The target is a cupin domain-containing protein from Balneolaceae.

Target sequence: MTVKEIKKQLESSKNPVAKAFHIGDHFKVLLFGFKKGMKLEDHKAHHPTKLLVIEGDVIYHQNKKDIRLKQHDEVDIPAEVAHSVGALEDSMILLTQG

Starting nanobody, numbered sequentially rather than by an antibody scheme: QVQLVESGGGLVQPGGSLRLSCAASGFTINDDANRSVGWFRQAPGQGLEAVAAINVFLGITYYADSVKGRFTISRDNSKNTLYLQMNSLRAEDTAVYYCAAASSIYVRRAGNVDYWGQGTLVTVSS

Predicted starting complex, target first:
């Protein structure tokens, strides 16, 4: 029920909501929910990450470059590189880290 | 219930190093994707500035541009403790440093902080 739980929490949240979808010994699968206009501002991840848009529409920003990602689009996020994600619509993204 | 207790501040010469500690109680720093902890500072006559933050569960960090390459945020999960290693200290790093926690993916703005420590003074002077 991870997606449903995130959507419920988003009703009262001012910020994106994250939850673990599946955690293994050497990997994590995470879900992030956004309402339209929410941002996960500049940060970096310490493991290589792959982002998949399950629902909605986001802008991925890295190295002064914007990439629009629609439903079912994906992007690889290198470890230790600063990036941000902004939601153009209510969105759900899946991330794998390993 | 939630407490954040800083230690490790003091007087240091320019170019020196200090390590700040923040012992957390009332929550666990590494078990919730929607929890972030970090350091803010306030120099005399200035507002609060976010210095560094970490979300341990998600494995993500933030550093202010003014401290990148000099400061390192880290933690010891078994002691439920956050650290800030400060190297190559400069006079402009003089400030009260506050440990902060938020119920969000990460904390960059003081308005998003749920819990503050009492602060520890760092003075960088000859």
């Amino acid at each position: 029920m991870t997606v449903k739980e995130i959507k419920k929490q988003l009703e009262s949240s001012k910020n994106p909501v994250a939850k673990a979808f599946h955690i293994g010994d050497h990997f994590k699968v995470l879900l992030f929910g956004f309402k339209k206009g929410m941002k996960l501002e500049d940060h970096k991840a310490h493991h290589p990450t792959k982002l998949l848009v399950i629902e909605g529409d986001v802008i991925y920003h890295q190295n002064k470059k914007d990439i629009r990602l629609k439903q079912h689009d994906e992007v690889d996020i290198p470890a230790e590189v600063a990036h941000s994600v902004g939601a153009l619509e209510d969105s759900m993204i899946l991330l794998t880290q390993g | 219930q939630v407490q954040l207790v800083e230690s490790g501040g003091g007087l240091v010469q320019p170019g020196g190093s200090l390590r700040l500690s923040c012992a957390a109680s009332g929550f666990t720093i590494n078990d919730d994707a929607n929890r972030s902890v970090g350091w803010f500072r306030q120099a005399p006559g200035q507002g609060l500035e976010a210095v560094a933050a970490i979300n341990v569960f998600l494995g993500i960090t933030y550093y202010a541009d003014s401290v990148k390459g000099r400061f390192t945020i880290s933690r010891d999960n078994s002691k439920n403790t956050l650290y800030l290693q400060m190297n190559s200290l400069r006079a402009e790093d003089t400030a009260v440093y506050y440990c902060a926690a938020a119920s969000s993916i990460y904390v960059r703005r003081a308005g998003n902080v749920d819990y503050w420590g009492q602060g520890t003074l760092v003075t960088v002077s000859s």

All structures and binding outcomes here are computed predictions, with no measurements behind them.

## Mutant 1: A33P

Ala33, in the binder's CDR1, rests against the target's Ala18. The A33P mutant is predicted to perform better than the starting design and becomes the current lead. Proline touches the same alanine, so the contacts don't explain the gain; its ring may help hold the loop in a suitable conformation.

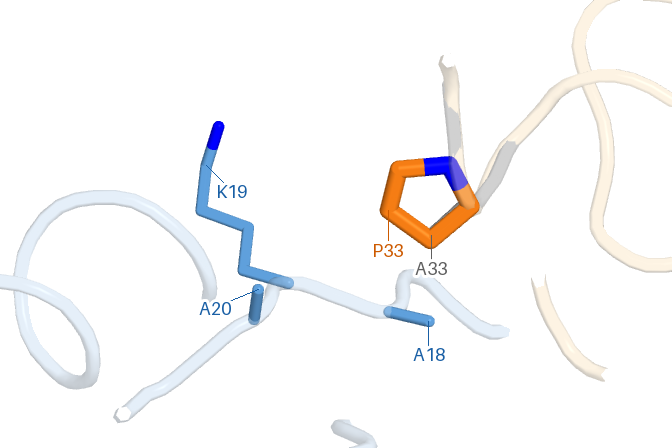
A33P, with the old side chain in gray, the new one in orange, and target residues Ala18, Lys19 and Ala20 in blue. Dashes in these pictures mark polar contacts in a single prediction; the text goes by what most predictions agree on, which may be fewer bonds.

## Mutant 2: R109H

Arg109 in CDR3 forms a salt bridge with the target's Glu41. In the model, R109H leaves the binder no more or less sticky, and arginine stays. Histidine finds no lasting contact, and the binder's Tyr106 also loses its hydrogen bond to the Glu41 backbone. Apparently neither interaction contributes much here.

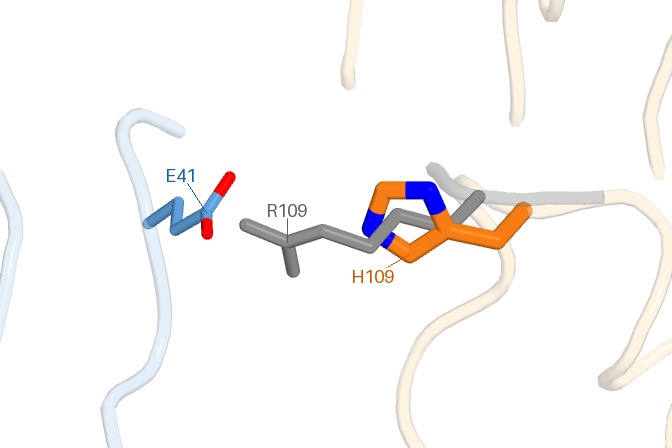
R109H beside the target's Glu41.

## Mutant 3: Y106R

Tyr106 in CDR3 lies against the target's Leu40 and Glu41 and hydrogen-bonds to the latter's backbone. Introduce Y106R and you get a steep decline in predicted binding, so it is dropped. The binder can no longer be placed reliably, leaving no new contacts to read. Despite the nearby glutamate, this position probably needs a hydrophobic surface to set beside Leu40.

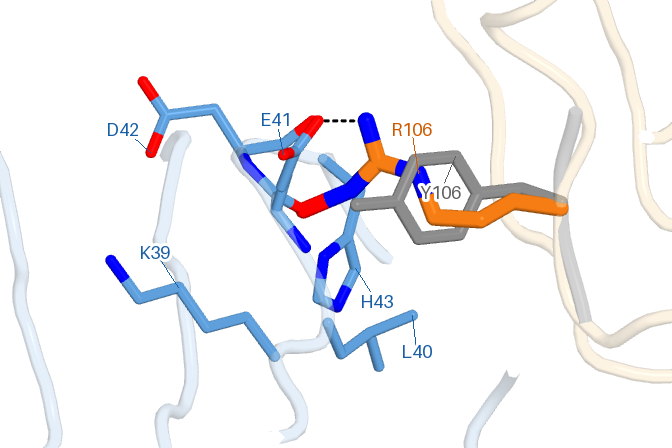
Y106R with the target stretch from Lys39 to His43.

## Mutant 4: N34W

Asn34 in CDR1 touches the target's Ala18 and hydrogen-bonds to its backbone. For N34W, the predicted outcome is a large loss of affinity, and the lead keeps asparagine. No trustworthy binding geometry emerges. A small amide can approach a strand's backbone closely, whereas an indole is likely too bulky to make the same bond.

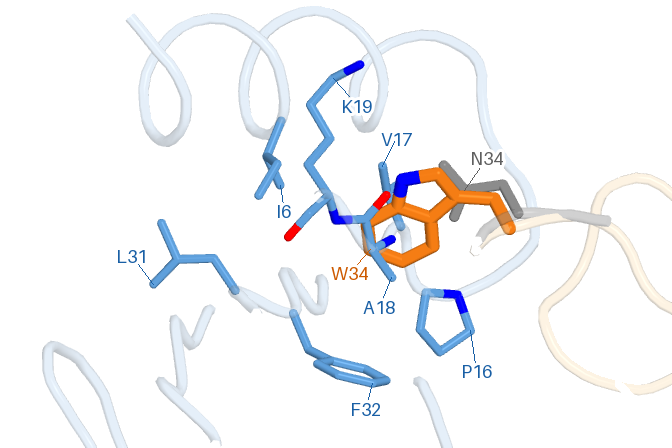
N34W laid onto the earlier design's pose, with target residues including Pro16, Val17, Ala18 and Phe32.

## Mutant 5: L58H

Leu58 in CDR2 sits on the target's Leu30 and Phe32, while its backbone hydrogen-bonds to Gln97. If L58H were made, binding would probably be severely compromised, so the lead is unchanged. The model settles on no convincing complex. I suspect the polar imidazole gives up water against this greasy patch and gets little back.

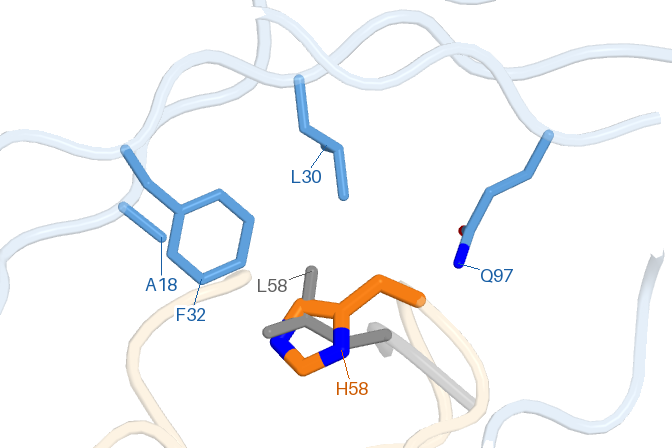
L58H among target residues Ala18, Leu30, Phe32 and Gln97.

## Mutant 6: L58I and G59D

Leu58, on that same patch, now changes together with Gly59, which makes only a main-chain hydrogen bond with the target's His46. Computed affinity shows a large improvement over the current lead, and both mutations are carried forward.

Ile58 retains the contacts with target residues Leu30, Phe32 and Gln97. Asp59 keeps the main-chain bond, leans on His46 and His47, and hydrogen-bonds to His47. Either a better fit of the β-branched isoleucine or the added histidine contacts could be responsible; this mutant alone cannot separate them.

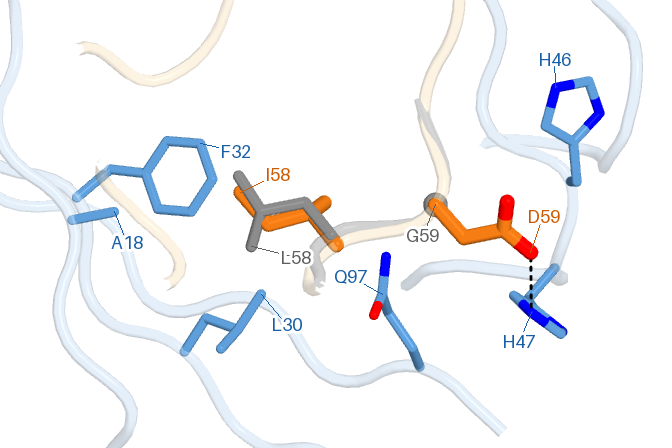
L58I and G59D with target residues including Leu30, Phe32, His46, His47 and Gln97.

## Mutant 7: P33R and Y106L

In the current lead, Pro33 touches the target's Ala18 and Lys19, and Tyr106 lies along its Leu40 and Glu41. The double mutant is predicted to perform far worse and is set aside.

Arg33 brings a positive charge close to Lys19. Leu106 contacts the target's His43, while the binder's Arg108 trades packing against Glu41 for a hydrogen bond to the target's Asp42 backbone. Charge repulsion and loss of the proline are plausible causes, though with two mutations the blame remains uncertain.

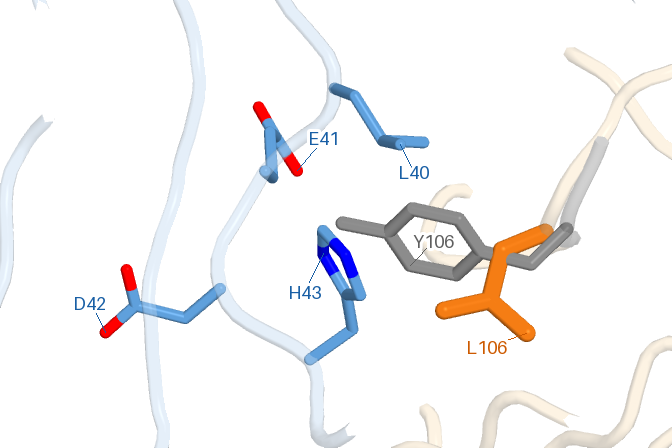
Y106L with target residues Leu40, Glu41, Asp42 and His43.

## Mutant 8: R108Y

Arg108 in CDR3 lies against the target's Glu41 and forms a salt bridge with it. R108Y renders the modelled binder less sticky, so arginine is retained. Tyrosine still touches the glutamate but cannot pair with its charge, which suggests that contact alone is not enough at this position.

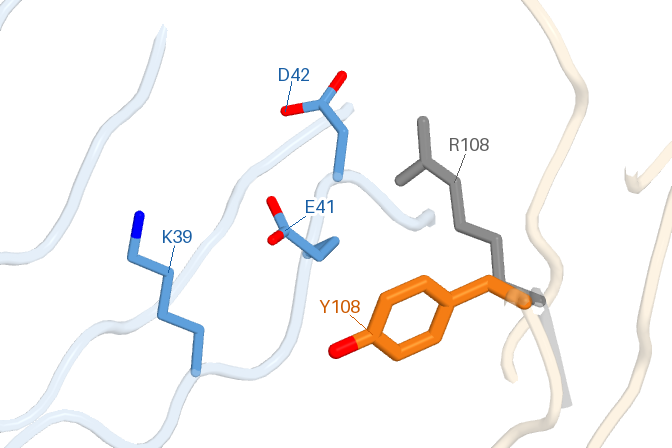
R108Y near target residues Lys39, Glu41 and Asp42.

## Mutant 9: S104G

Ser104 in CDR3 rests against Asn15 in a target loop. Put in S104G and predicted binding declines, so serine stays. Glycine makes no persistent contact with the target. Removing the side chain probably costs that small patch of packing, and may also leave CDR3 more flexible and harder to order on binding.

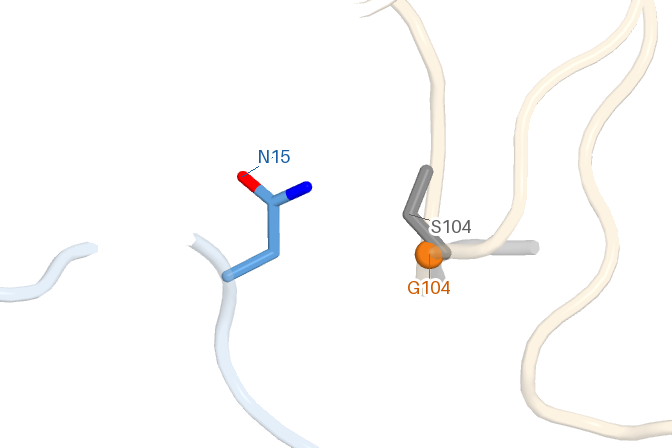
S104G beside the target's Asn15.

## Mutant 10: I60E

Ile60 in CDR2 nestles against the target's His43, Lys44 and Ala45. The prediction for I60E is a large loss of affinity, and it is not kept. Glutamate touches the same residues and even adds a hydrogen bond to His43, so the contacts alone don't account for the drop. The likely cost is stripping water from a carboxylate in a site suited to a nonpolar group.

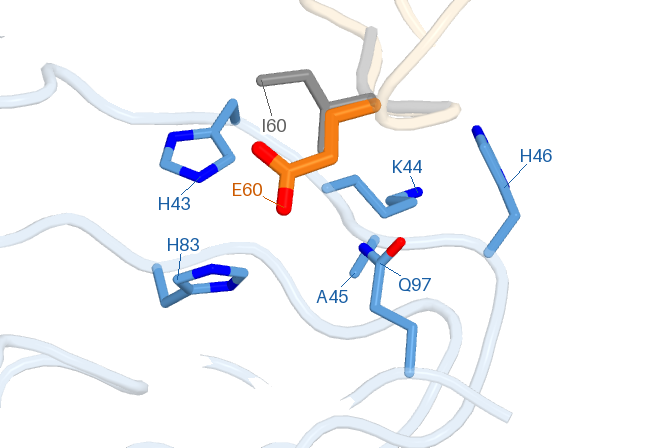
I60E with target residues His43 to His46, His83 and Gln97.

## Mutant 11: I60N and T61Y

Here Ile60, on the target's His43 to Ala45, changes along with Thr61, which pairs main chains with the target's Lys44 and both touches and hydrogen-bonds to His46. Were these mutations made, binding would be expected to weaken, so neither is adopted.

Asn60 hydrogen-bonds to His43 but no longer reaches Lys44 or Ala45. Tyr61 keeps the main-chain bond and spreads over Lys44 to His46, exchanging the His46 hydrogen bond for one to the target's Glu80. Elsewhere, the binder's Lys68 approaches the like-charged Lys44, and its Asp59 stops packing against His47. Polarity at position 60 may again be unwelcome, but any of these shifts could contribute.

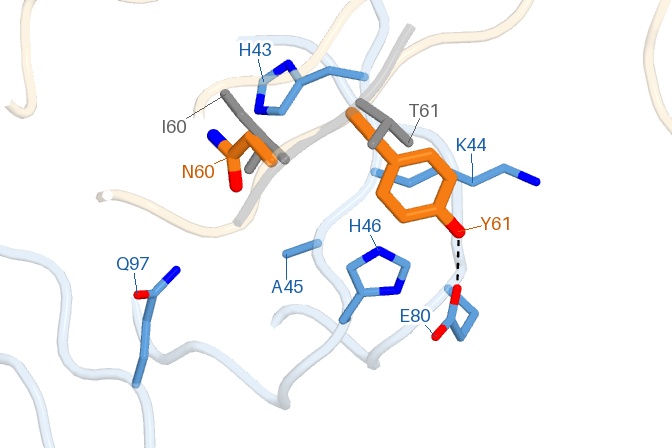
I60N and T61Y with target residues His43 to His46, Glu80 and Gln97.

## Mutant 12: I60W

Ile60, still lying along the target's His43 to Ala45, is next replaced by tryptophan. Computed affinity shows no real departure from the current lead, which keeps isoleucine. The indole retains His43 and Ala45 and reaches the target's Phe32, Leu40 and Leu95, but gives up Lys44, and the binder's Asp59 loses its main-chain bond with His46. There seems to be room for a large hydrophobic group, with the extra packing perhaps offset by disturbance of the loop.

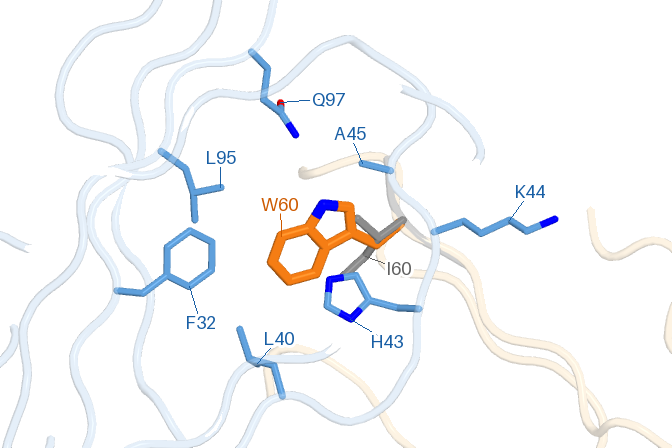
I60W among target residues including Phe32, Leu40, His43, Ala45 and Leu95.

## Mutant 13: Y106V

Y106V removes the tyrosine that covers the target's Leu40 and Glu41 and bonds to the Glu41 backbone. Against the target, this mutant is predicted to perform better, and it becomes the current lead.

Valine only grazes the target's Leu40 and His43, so its own contacts hardly explain the gain. The binder's Arg108, however, picks up a hydrogen bond to the target's Asp42 backbone. A smaller nonpolar residue may let CDR3 settle more comfortably.

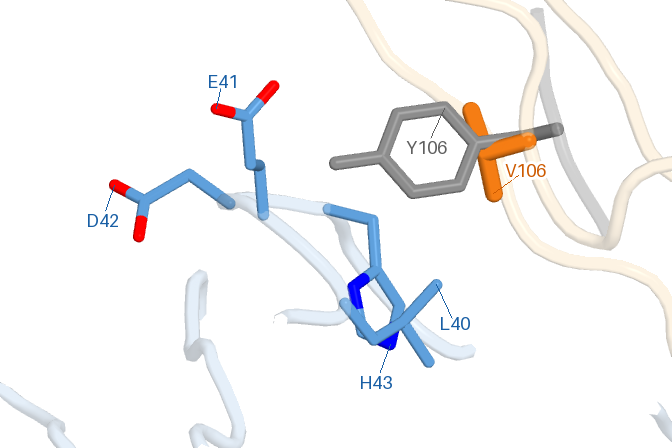
Y106V with target residues Leu40, Glu41, Asp42 and His43.

## Mutant 14: F57W

Phe57 in CDR2 covers the target's Ala20, Ile23 and Leu30, with a hydrogen bond from its backbone to Lys28. As modelled, F57W makes the binder less sticky, and phenylalanine remains.

Tryptophan preserves these contacts and adds packing against Lys28. The binder's Ser103 gains a backbone hydrogen bond to the target's Asn15, while Pro33 loses touch with the target's Lys19. The larger ring may be nudging the whole binder into a less favorable seat.

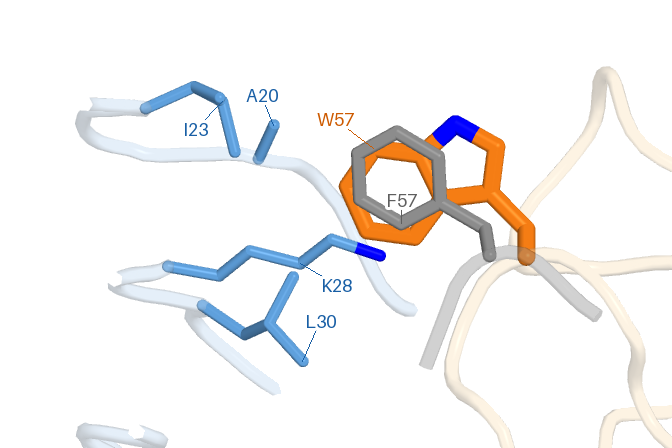
F57W against target residues Ala20, Ile23, Lys28 and Leu30.

## Mutant 15: I60E

I60E returns, now in the lead carrying Val106, where Ile60 still contacts the target's His43, Lys44 and Ala45. Introduce it and you get a sharp decline in modelled binding, so it is again discarded. Glutamate keeps the packing and bonds to His43 as before. The same result in both backgrounds supports the idea that this site tolerates a buried carboxylate poorly.

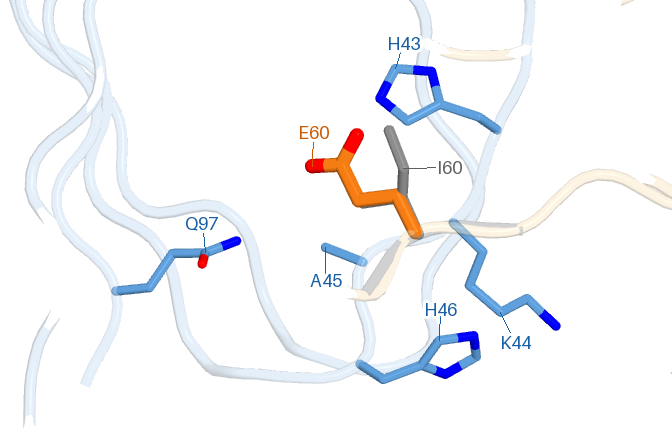
I60E with target residues His43 to His46 and Gln97.

## Mutant 16: V106L

Val106 makes only glancing contact with the target's Leu40 and His43. For V106L, the predicted outcome is a gain of affinity, making it the current lead. Leucine packs properly against His43, probably because it reaches farther than valine without tyrosine's bulk. Since leucine is favorable here, P33R becomes the likelier cause of the drop in mutant 7.

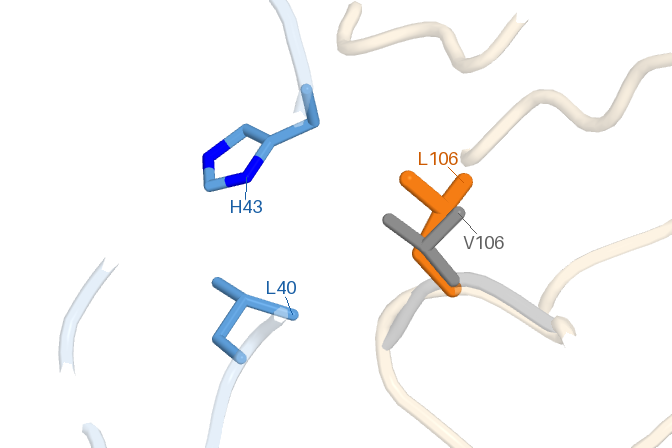
V106L beside target residues Leu40 and His43.

## Mutant 17: T61N and R108K

Thr61 engages the target's His46 and the Lys44 backbone, while Arg108 forms a salt bridge with the target's Glu41 and bonds to the Asp42 backbone. With both mutations made, binding would be expected to suffer, and the lead stands.

Asn61 keeps only the main-chain bond. Lys108 still touches Glu41 and bonds to Asp42, but makes no salt bridge despite its charge. The binder's Pro33 also slips off Lys19, and its Phe57 off Ile23 and Leu30. The interface appears to loosen broadly, and neither mutation can be singled out.

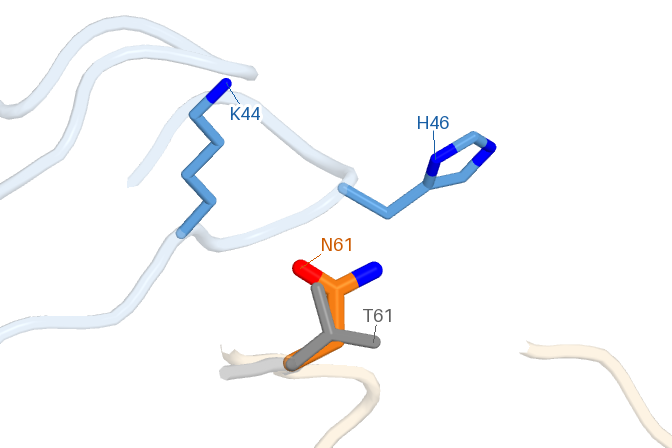
T61N with target residues Lys44 and His46.

## Mutant 18: D59G

Asp59 touches the target's His46 and His47 and hydrogen-bonds to both; D59G restores the starting glycine. Computed affinity is about level with the current lead, so aspartate stays.

Gly59 retains just the main-chain bond with His46. The binder also loses the salt bridge from Arg108 to Glu41 and a hydrogen bond from Asn112 to the target's Asn15, without evident cost. The aspartate side chain thus looks dispensable, pointing to L58I as the main contributor in mutant 6, although the background has since changed.

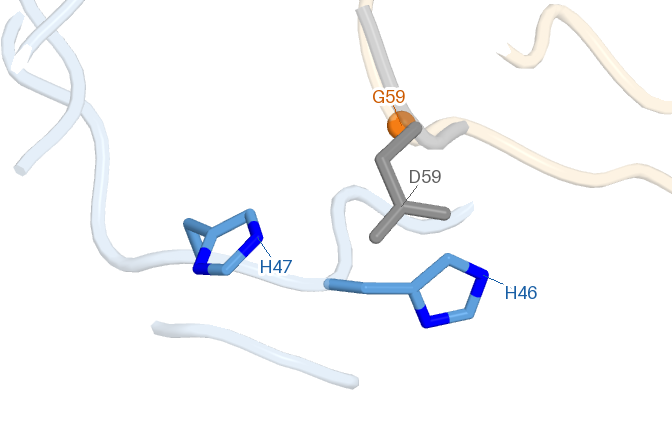
D59G beside target residues His46 and His47.

## What the predictions favor

The best design overall is mutant 16. It carries A33P, L58I, G59D and Y106L relative to the start and is predicted to bind far better, with a confidently modelled interface.

Final sequence: QVQLVESGGGLVQPGGSLRLSCAASGFTINDDPNRSVGWFRQAPGQGLEAVAAINVFIDITYYADSVKGRFTISRDNSKNTLYLQMNSLRAEDTAVYYCAAASSILVRRAGNVDYWGQGTLVTVSS

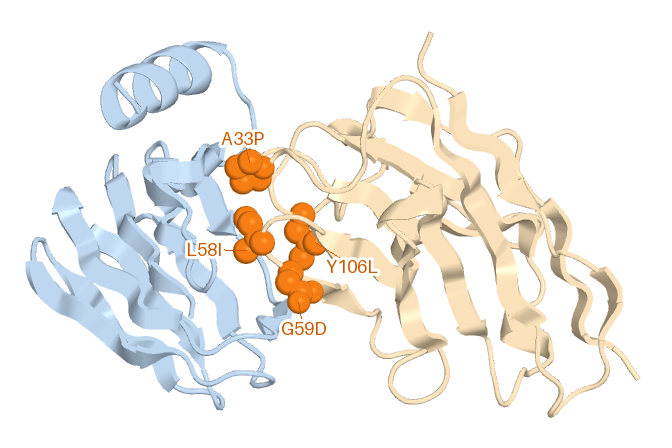
The final complex, with the target in pale blue, the binder in pale orange and side chains that differ from the start as orange spheres.

The predictions favor a hydrophobic CDR2: Phe57 over the target's Ala20, Ile23 and Leu30, Ile58 on Leu30 and Phe32, and Ile60 along His43 to Ala45. Tryptophan is tolerated at 60 but unfavorable at 57. Binder positions 59 and 61 pair main chains with the target's His46 and Lys44. Glycine or aspartate serves at 59, and threonine is the safest choice at 61, though its replacements appear only in double mutants.

In CDR1, they favor proline at 33 and a small hydrogen-bonding asparagine at 34, both beside the target's Ala18. In CDR3, they favor serine at 104, a medium aliphatic residue such as leucine at 106, and arginine at 108 facing the target's Glu41 and Asp42. Individual salt bridges to Glu41 seem expendable. The binder's Ile105 sits among the target's Pro16, Ala18, Phe32 and Leu40, but is never varied.

The changes to avoid are polar or charged groups in the hydrophobic seats at binder positions 58, 60 and 106, bulk at 34, and probably positive charge near the target's Lys19. On this target, added contacts often bring no predicted benefit, and a side chain's size and polarity are the better guide.